# Side-chain swaps in a minibinder against a *Methylobacterium* DUF6950 protein

The target, a DUF6950 domain-containing protein: MTDLAAYLRRAAGEPFAWGSADCALFMSGWVLARRGVDPAASLRGRYRCHLGAARHIRRLGGMEAMGRRLALGAGLSVTTDPQPGDIGLVRDPAAGPLFAIRTALGWAAKGPTGIALGAFPVIVAWSV

The starting binder, 83 residues long: SRRLEYLAELRRLFKAAKNVVVHIVPSESPKFPGGYRVSFDTDTPSGRALQELLDEARRELSKKDFDRLQKEFANSIYDKVDQ

The predicted pose of the binder on its target:
Amino acid sequence: MTDLAAYLRRAAGEPFAWGSADCALFMSGWVLARRGVDPAASLRGRYRCHLGAARHIRRLGGMEAMGRRLALGAGLSVTTDPQPGDIGLVRDPAAGPLFAIRTALGWAAKGPTGIALGAFPVIVAWSV
Amino acid sequence: SRRLEYLAELRRLFKAAKNVVVHIVPSESPKFPGGYRVSFDTDTPSGRALQELLDEARRELSKKDFDRLQKEFANSIYDKVDQ
């Protein structure tokens, strides 16, 4: 099993980049490392800016619809009791919906300024 | 030491907090390899209390000790994410 702490430290050191190191690809990279399946394979490298990302999100029906589609395609089941290493879509009052990885200390999300960790309300979560 | 007292109090307040968001950003330099900068969102009382404690530590500790405090706090979080 891939070490969650090592993944988070590596991801924190990676500069934020739309289409390669954003919040969706941060989350999807963990699933790839843990399960050998990239939920975001069809999106990786397919946009390079915020507008490009927004276009894909809109095409897929919004953040929640996109998350459900990517997770289903990766064979992940919804969970109402997320455990460390699981993933989810969470809500930050300041930033809005975020894709994130569950940790023992809360949800970890990748943003422009590094890793944010907190007890974010869960919209939906998946077992990894 | 004062650094260890601040570290203990930061960890205590963070563990007790319900609605706090911490940001952990790599902040390495040749003088401080493996360094981190830590901050807390201040839109909740718990986050404000943590940020105020961190700001006090910045004022009261040497720059070296404050850099160590932030690195130690960040690493204590990373060390516990999979427990």
């Amino acid at each position: 099993m891939t070490d969650l702490a090592a993944y988070l430290r590596r991801a924190a050191g990676e500069p934020f980049a739309w289409g390669s190191a954003d919040c969706a690809l941060f989350m999807s990279g963990w699933v790839l490392a843990r399960r050998g399946v990239d939920p975001a394979a069809s999106l990786r490298g397919r946009y390079r800016c915020h507008l490009g990302a927004a276009r894909h999100i809109r095409r897929l029906g919004g953040m929640e619809a996109m998350g459900r589609r990517l997770a289903l395609g990766a064979g992940l089941s919804v969970t109402t009791d997320p455990q460390p290493g699981d993933i989810g879509l969470v809500r930050d009052p300041a930033a809005g919906p975020l894709f994130a990885i569950r940790t023992a200390l809360g949800w970890a999300a990748k943003g422009p300024t590094g890793i944010a960790l907190g007890a974010f309300p869960v919209i939906v979560a998946w077992s990894v | 030491s004062r650094r260890l007292e601040y570290l203990a109090e930061l960890r205590r307040l963070f563990k007790a907090a319900k609605n706090v968001v911490v940001h952990i950003v790599p902040s390495e330099s040749p003088k401080f390899p493996g360094g981190y900068r830590v901050s807390f969102d201040t839109d909740t009382p718990s986050g404000r209390a943590l940020q105020e404690l961190l700001d006090e530590a910045r004022r009261e500790l040497s720059k070296k000790d404050f850099d160590r405090l932030q690195k130690e706090f960040a690493n204590s979080i990373y060390d516990k994410v999979d427990q």

The site combines a target helix bearing Leu4, Ala5, Leu8, Arg9 and Ala12, a loop from Thr103 to Leu105, and a strand around Ile115 and Leu117. The binder's first strand pairs with that strand through the backbones of Val22 and Ile24, while its third helix lies against the target's helix and loop. Every structure and binding outcome here comes from computation rather than experiment.

## Alanine in place of Tyr78

This swap seems to hurt predicted binding. Tyr78, on the binder's third helix, rests against target Leu8 and Arg9, whereas alanine reaches only Arg9. Binder Val25 picks up target Gly114, but that apparently cannot make up for the missing ring. Tyrosine stays.

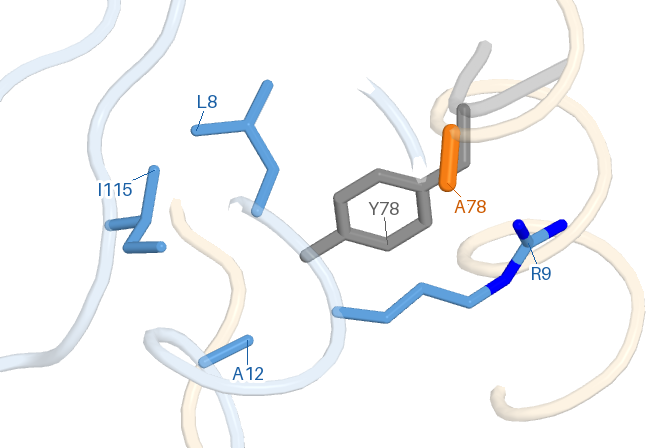
Alanine (orange) in place of binder Tyr78 (gray), with target Leu8, Arg9, Ala12 and Ile115 in blue. The close-ups each come from a single predicted structure, whose polar contacts are dashed; only those that persist from model to model count as bonds in the text.

## Isoleucine in place of Tyr36

For modelled binding, isoleucine here is beneficial. Tyr36, on the binder's second strand, hydrogen-bonds to target Arg9, while isoleucine makes no lasting target contact, and binder Pro26 also leaves target Ala12. These losses do not explain the gain, but the mutant becomes the best design so far.

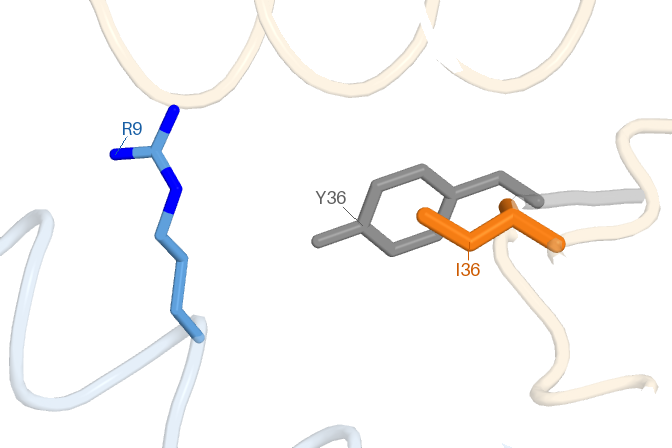
Isoleucine in place of binder Tyr36, with target Arg9.

## Leucine in place of Phe14

Putting leucine here is expected to weaken binding. Phe14, on the binder's first helix, just grazes target Leu117, and leucine loses even that. The ring may also support the binder's own fold, and it is kept.

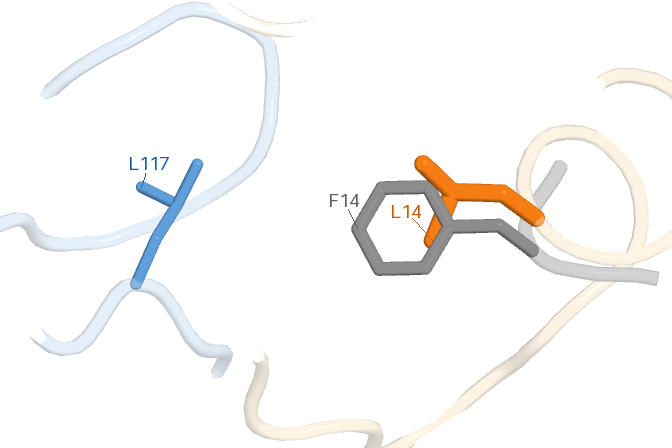
Leucine in place of binder Phe14, with target Leu117.

## Glutamate in place of Asp82

This swap seems not to matter for predicted binding. Asp82, in the binder's tail, sits near the like charge of target Asp3. The longer glutamate lies against target Met1, Thr2 and Leu4 and hydrogen-bonds to the backbone of Thr2, Leu4 and Ala5. Contacts between chain ends may be too mobile to add much, and aspartate stays.

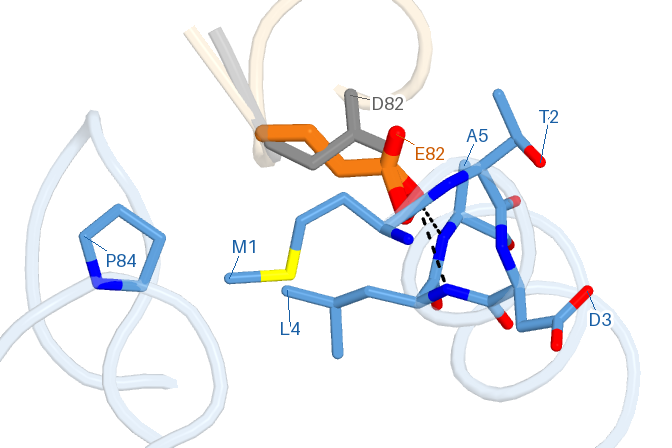
Glutamate in place of binder Asp82, with target Met1 through Ala5 and Pro84.

## Arginine in place of Val81

For computed binding, arginine here is very harmful. Val81, ending the binder's third helix, nestles among target Leu4, Ala5, Leu8 and Thr103 and makes a main-chain hydrogen bond to Ala104. The mutant cannot be placed reliably on the target, probably because a long, charged side chain does not suit this largely nonpolar hollow. Valine stays.

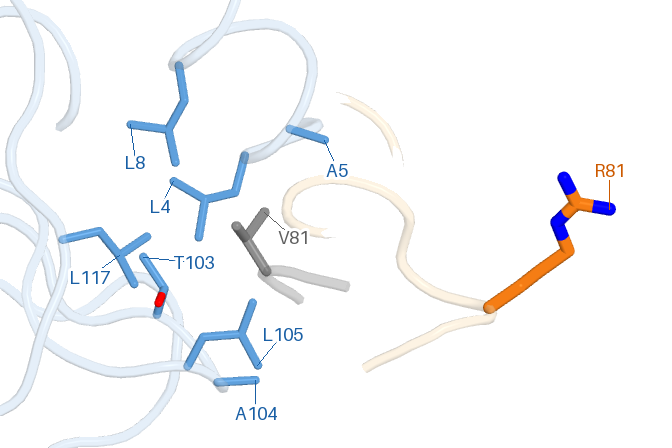
Arginine in place of binder Val81, laid onto the earlier design's pose, with target Leu4, Ala5, Leu8, Thr103 and Ala104.

## Tyrosine in place of Val22

Tyrosine here is predicted to make binding far weaker. Binder Val22 pairs its backbone with target Leu117 and leans on that residue too. With tyrosine, no dependable arrangement of the complex emerges, suggesting that the ring is too bulky to let the strands meet. The swap is dropped.

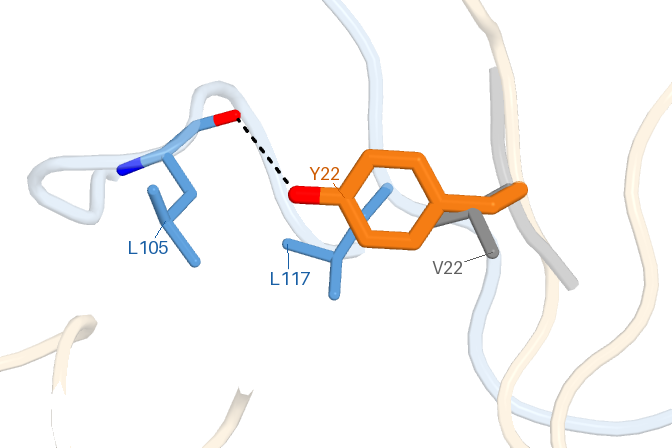
Tyrosine in place of binder Val22, with target Leu105 and Leu117.

## Leucine in place of Lys80

This swap appears to hurt modelled binding. Lysine and leucine both reach from the third helix to target Leu105, and the mutant adds contact between binder Pro26 and target Gly13. The contacts leave the decline unexplained, and lysine is retained.

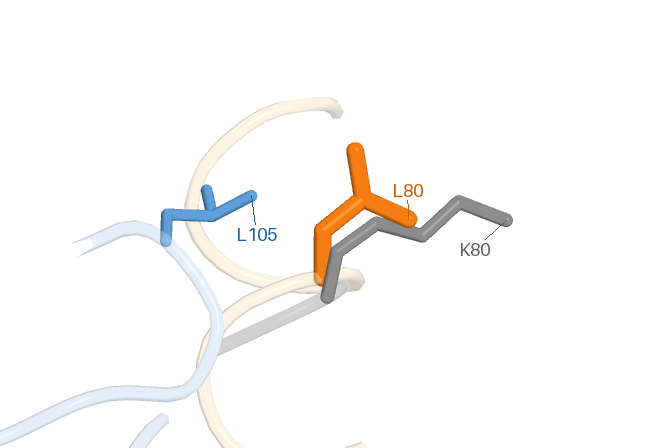
Leucine in place of binder Lys80, with target Leu105.

## Glutamate in place of Val81

For predicted binding, glutamate here is severely damaging. It holds neither valine's packing in the hollow nor the backbone bond to target Ala104. The interface shifts as well: binder Val25 and Lys80 lose target Thr113 and Leu105, while binder Pro26, Asn75 and Tyr78 gain packing against target Gly13, Arg9 and Ala5, respectively. The cost of burying a charge is the likely cause, and valine remains.

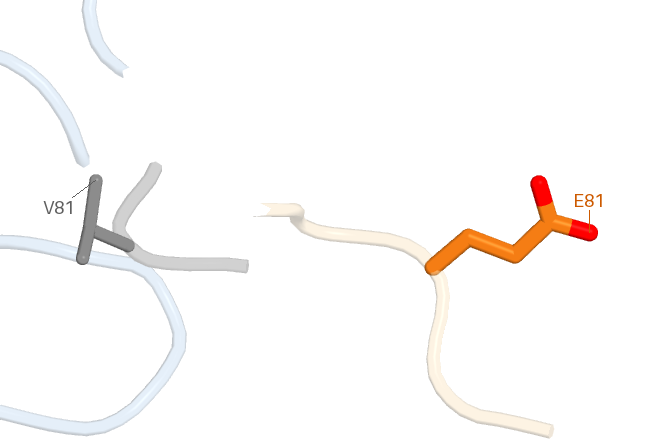
Glutamate in place of binder Val81, with the old binder laid onto the new pose.

## Lysine in place of Arg2

Lysine here should leave computed binding about the same. Neither side chain engages the target steadily from this spot on the first helix, and the positive charge is conserved. Arginine stays.

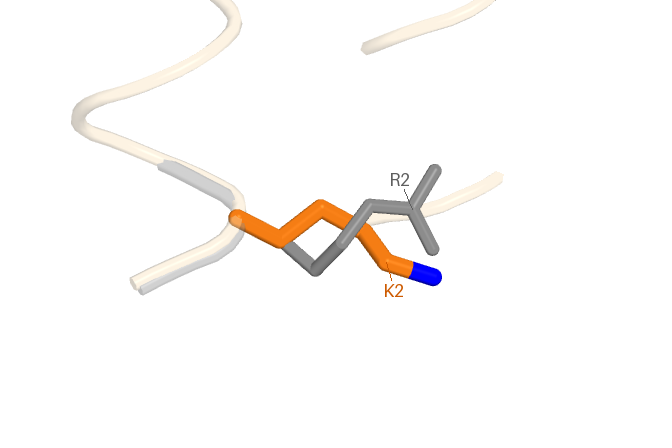
Lysine in place of binder Arg2, with no target residue near enough to draw.

## Glycine in place of Val25

This swap seems to help predicted binding. Val25, on the binder's first strand, presses against target Thr113. Glycine only brushes target Ala12, Thr113 and Gly114, but neighbouring binder Pro26 now meets target Gly13. Removing the side chain may let the strand settle more comfortably. Gly25 joins Ile36 in the best design so far.

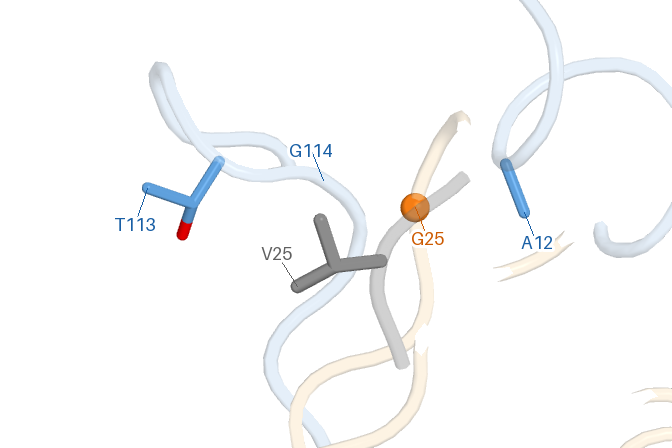
Glycine in place of binder Val25, with target Ala12, Thr113 and Gly114.

## Glutamate in place of Val81, alongside Gly25

For modelled binding, glutamate is very harmful in this background too. It merely skims target Ala104 and Leu105, giving up valine's packing and backbone hydrogen bond. This again suggests that the hollow rejects charge, and the mutant is set aside.

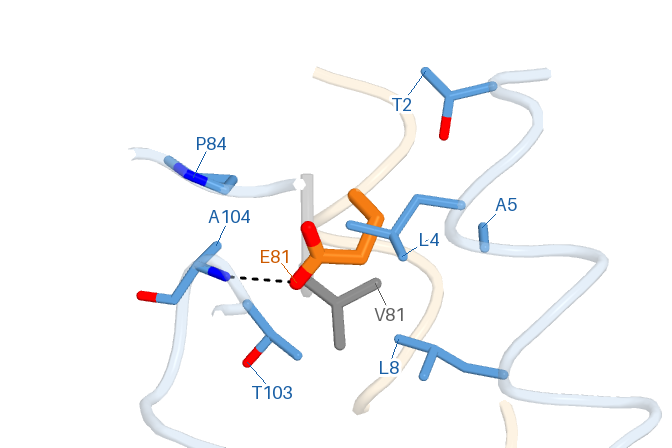
Glutamate in place of binder Val81, with target Thr2, Leu4, Ala5, Leu8, Pro84, Thr103 and Ala104.

## Histidine in place of Gly25

Adding histidine here is expected to weaken binding. Where glycine makes only glancing contact, histidine lies against target Thr113 and hydrogen-bonds to it, backbone included. However, binder Pro26 loses target Gly13. As with valine, bulk here seems to cost more than its contacts return, and glycine stays.

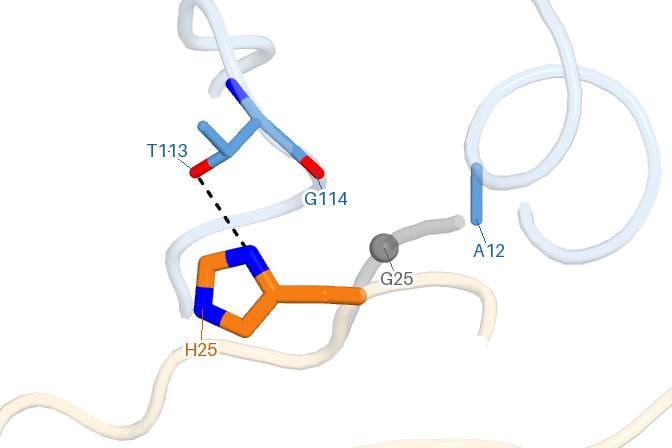
Histidine in place of binder Gly25, with target Ala12, Thr113 and Gly114.

## Phenylalanine in place of Tyr78

This swap appears to help computed binding. The ring keeps target Leu8 and Arg9 and adds Ala12, although binder Ile77 loses target Leu105. Taken with the alanine mutant, this suggests that the patch favors an aromatic ring without a polar hydroxyl. Phe78 is carried into the best design so far.

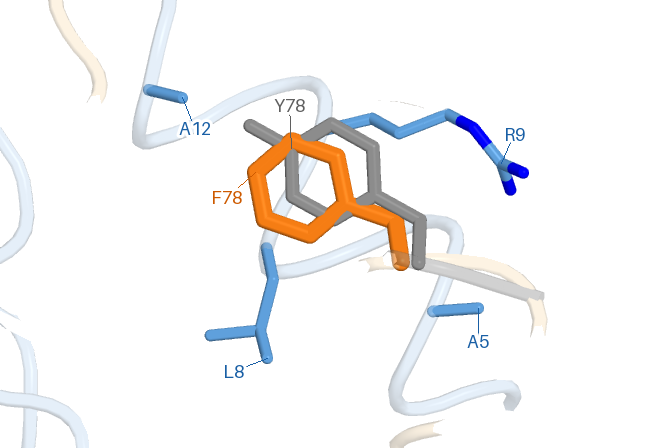
Phenylalanine in place of binder Tyr78, with target Ala5, Leu8, Arg9 and Ala12.

## Leucine in place of Val20

For predicted binding, leucine here is inconsequential. Val20, in the loop before the binder's first strand, lightly touches target Leu117 and Gly118. Leucine extends that touch to Ala119 without packing firmly anywhere, and valine is kept.

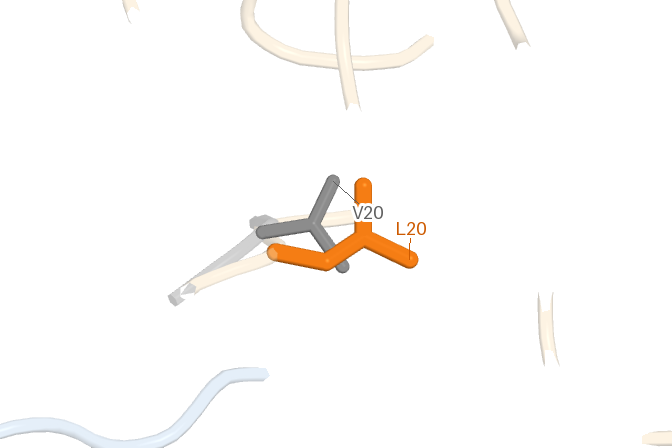
Leucine in place of binder Val20, with no target residue near enough to draw.

## Isoleucine in place of Val22

Isoleucine here should make little difference to modelled binding. It preserves both the backbone pairing and the packing with target Leu117. The position apparently accepts a slightly larger branched side chain, though not tyrosine's ring. Valine stays.

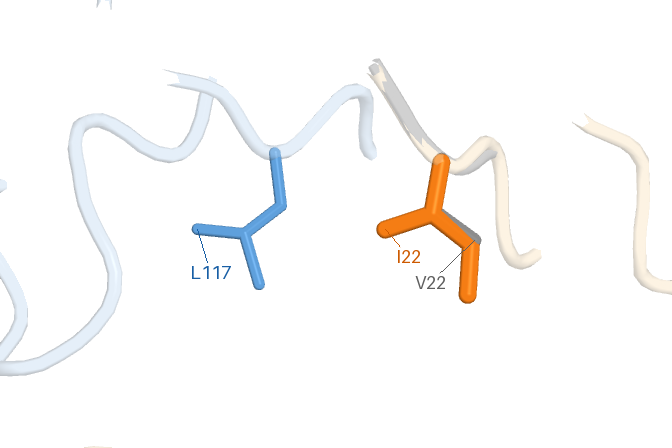
Isoleucine in place of binder Val22, with target Leu117.

## Methionine in place of Val21

This swap seems to have no real effect on predicted binding. Binder Val21, just before the first strand, rests on target Phe120, and methionine spreads further across Ala116, Leu117 and Gly118. Ordering its flexible side chain may offset the added contact. The swap is not kept.

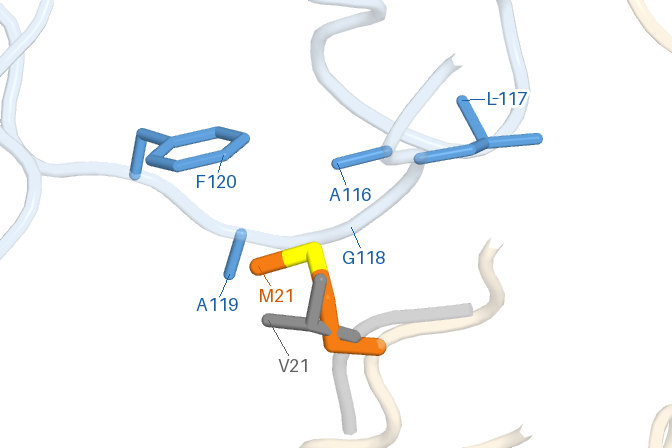
Methionine in place of binder Val21, with target Ala116 through Phe120.

## Glycine in place of Gln83

For computed binding, glycine here is neutral. The binder's last residue only grazes target Ala104 in either form, and binder Asp82 loses its packing against target Leu4 at no evident cost. Glutamine remains.

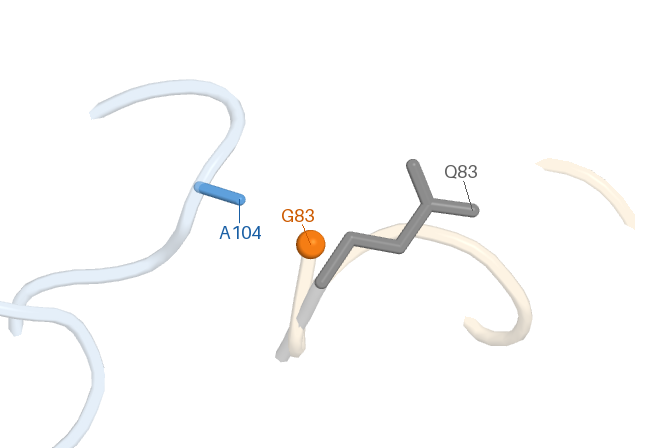
Glycine in place of binder Gln83, with target Ala104.

## Isoleucine in place of Val21

With isoleucine here, binding is expected to be much the same. It keeps valine's contact with target Phe120 and adds Ala116 and Gly118. As with methionine, covering more of this edge brings no apparent return, so valine stays.

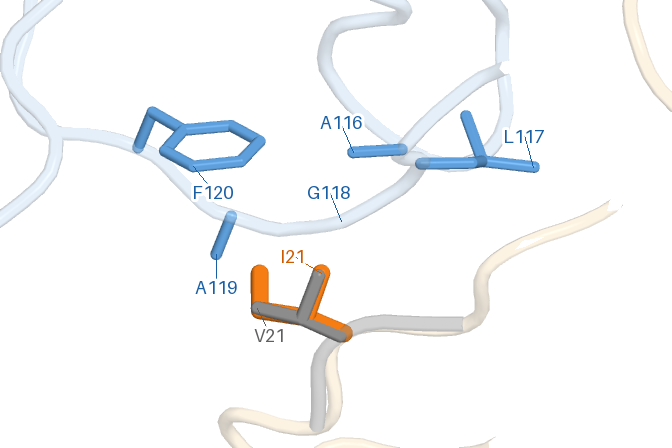
Isoleucine in place of binder Val21, with target Ala116 through Phe120.

## Threonine in place of His23

This swap seems not to matter for modelled binding. His23, on the binder's first strand, hydrogen-bonds to target Thr113, whereas threonine sits against target Gly114. The exchange looks roughly even, and histidine is retained.

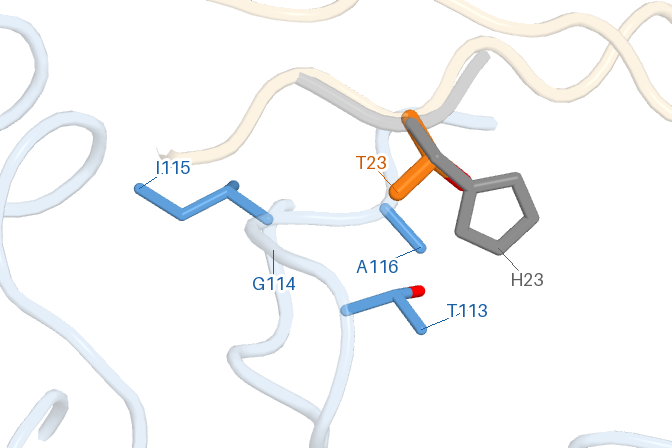
Threonine in place of binder His23, with target Thr113, Gly114, Ile115 and Ala116.

## The resulting design and what the target wants

The best design overall: SRRLEYLAELRRLFKAAKNVVVHIGPSESPKFPGGIRVSFDTDTPSGRALQELLDEARRELSKKDFDRLQKEFANSIFDKVDQ

It carries glycine in place of Val25, isoleucine in place of Tyr36 and phenylalanine in place of Tyr78. Its predicted binding is far better than the starting design's, and its interface is modelled with confidence.

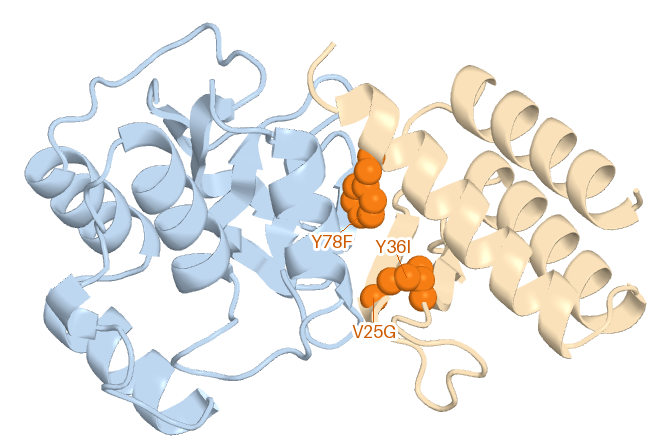
The whole final complex, with the target pale blue, the binder pale orange and the side chains that differ from the start as orange spheres.

The predictions favor a binder that grips in two places. On its third helix, they favor a compact nonpolar side chain at 81, in the hollow formed by target Leu4, Ala5, Leu8 and Thr103, and phenylalanine at 78, across target Leu8, Arg9 and Ala12. Binder Asn75 and Asp79 add a hydrogen bond and a salt bridge to target Arg9, though no mutant tests them.

On the binder's first strand, Val22 and Ile24 pair with target Leu117 and Ile115, and the predictions favor valine or isoleucine at 22 and glycine at 25. For less evident reasons, they also prefer isoleucine to tyrosine at 36, and Phe14 and Lys80 to leucine.

The swaps predicted to cost most are a charge at binder position 81 and a bulky ring at 22. Extra contacts at 20, 21 and 82 bring no clear predicted gain, so fit at the central positions seems to matter more than reach around the rim.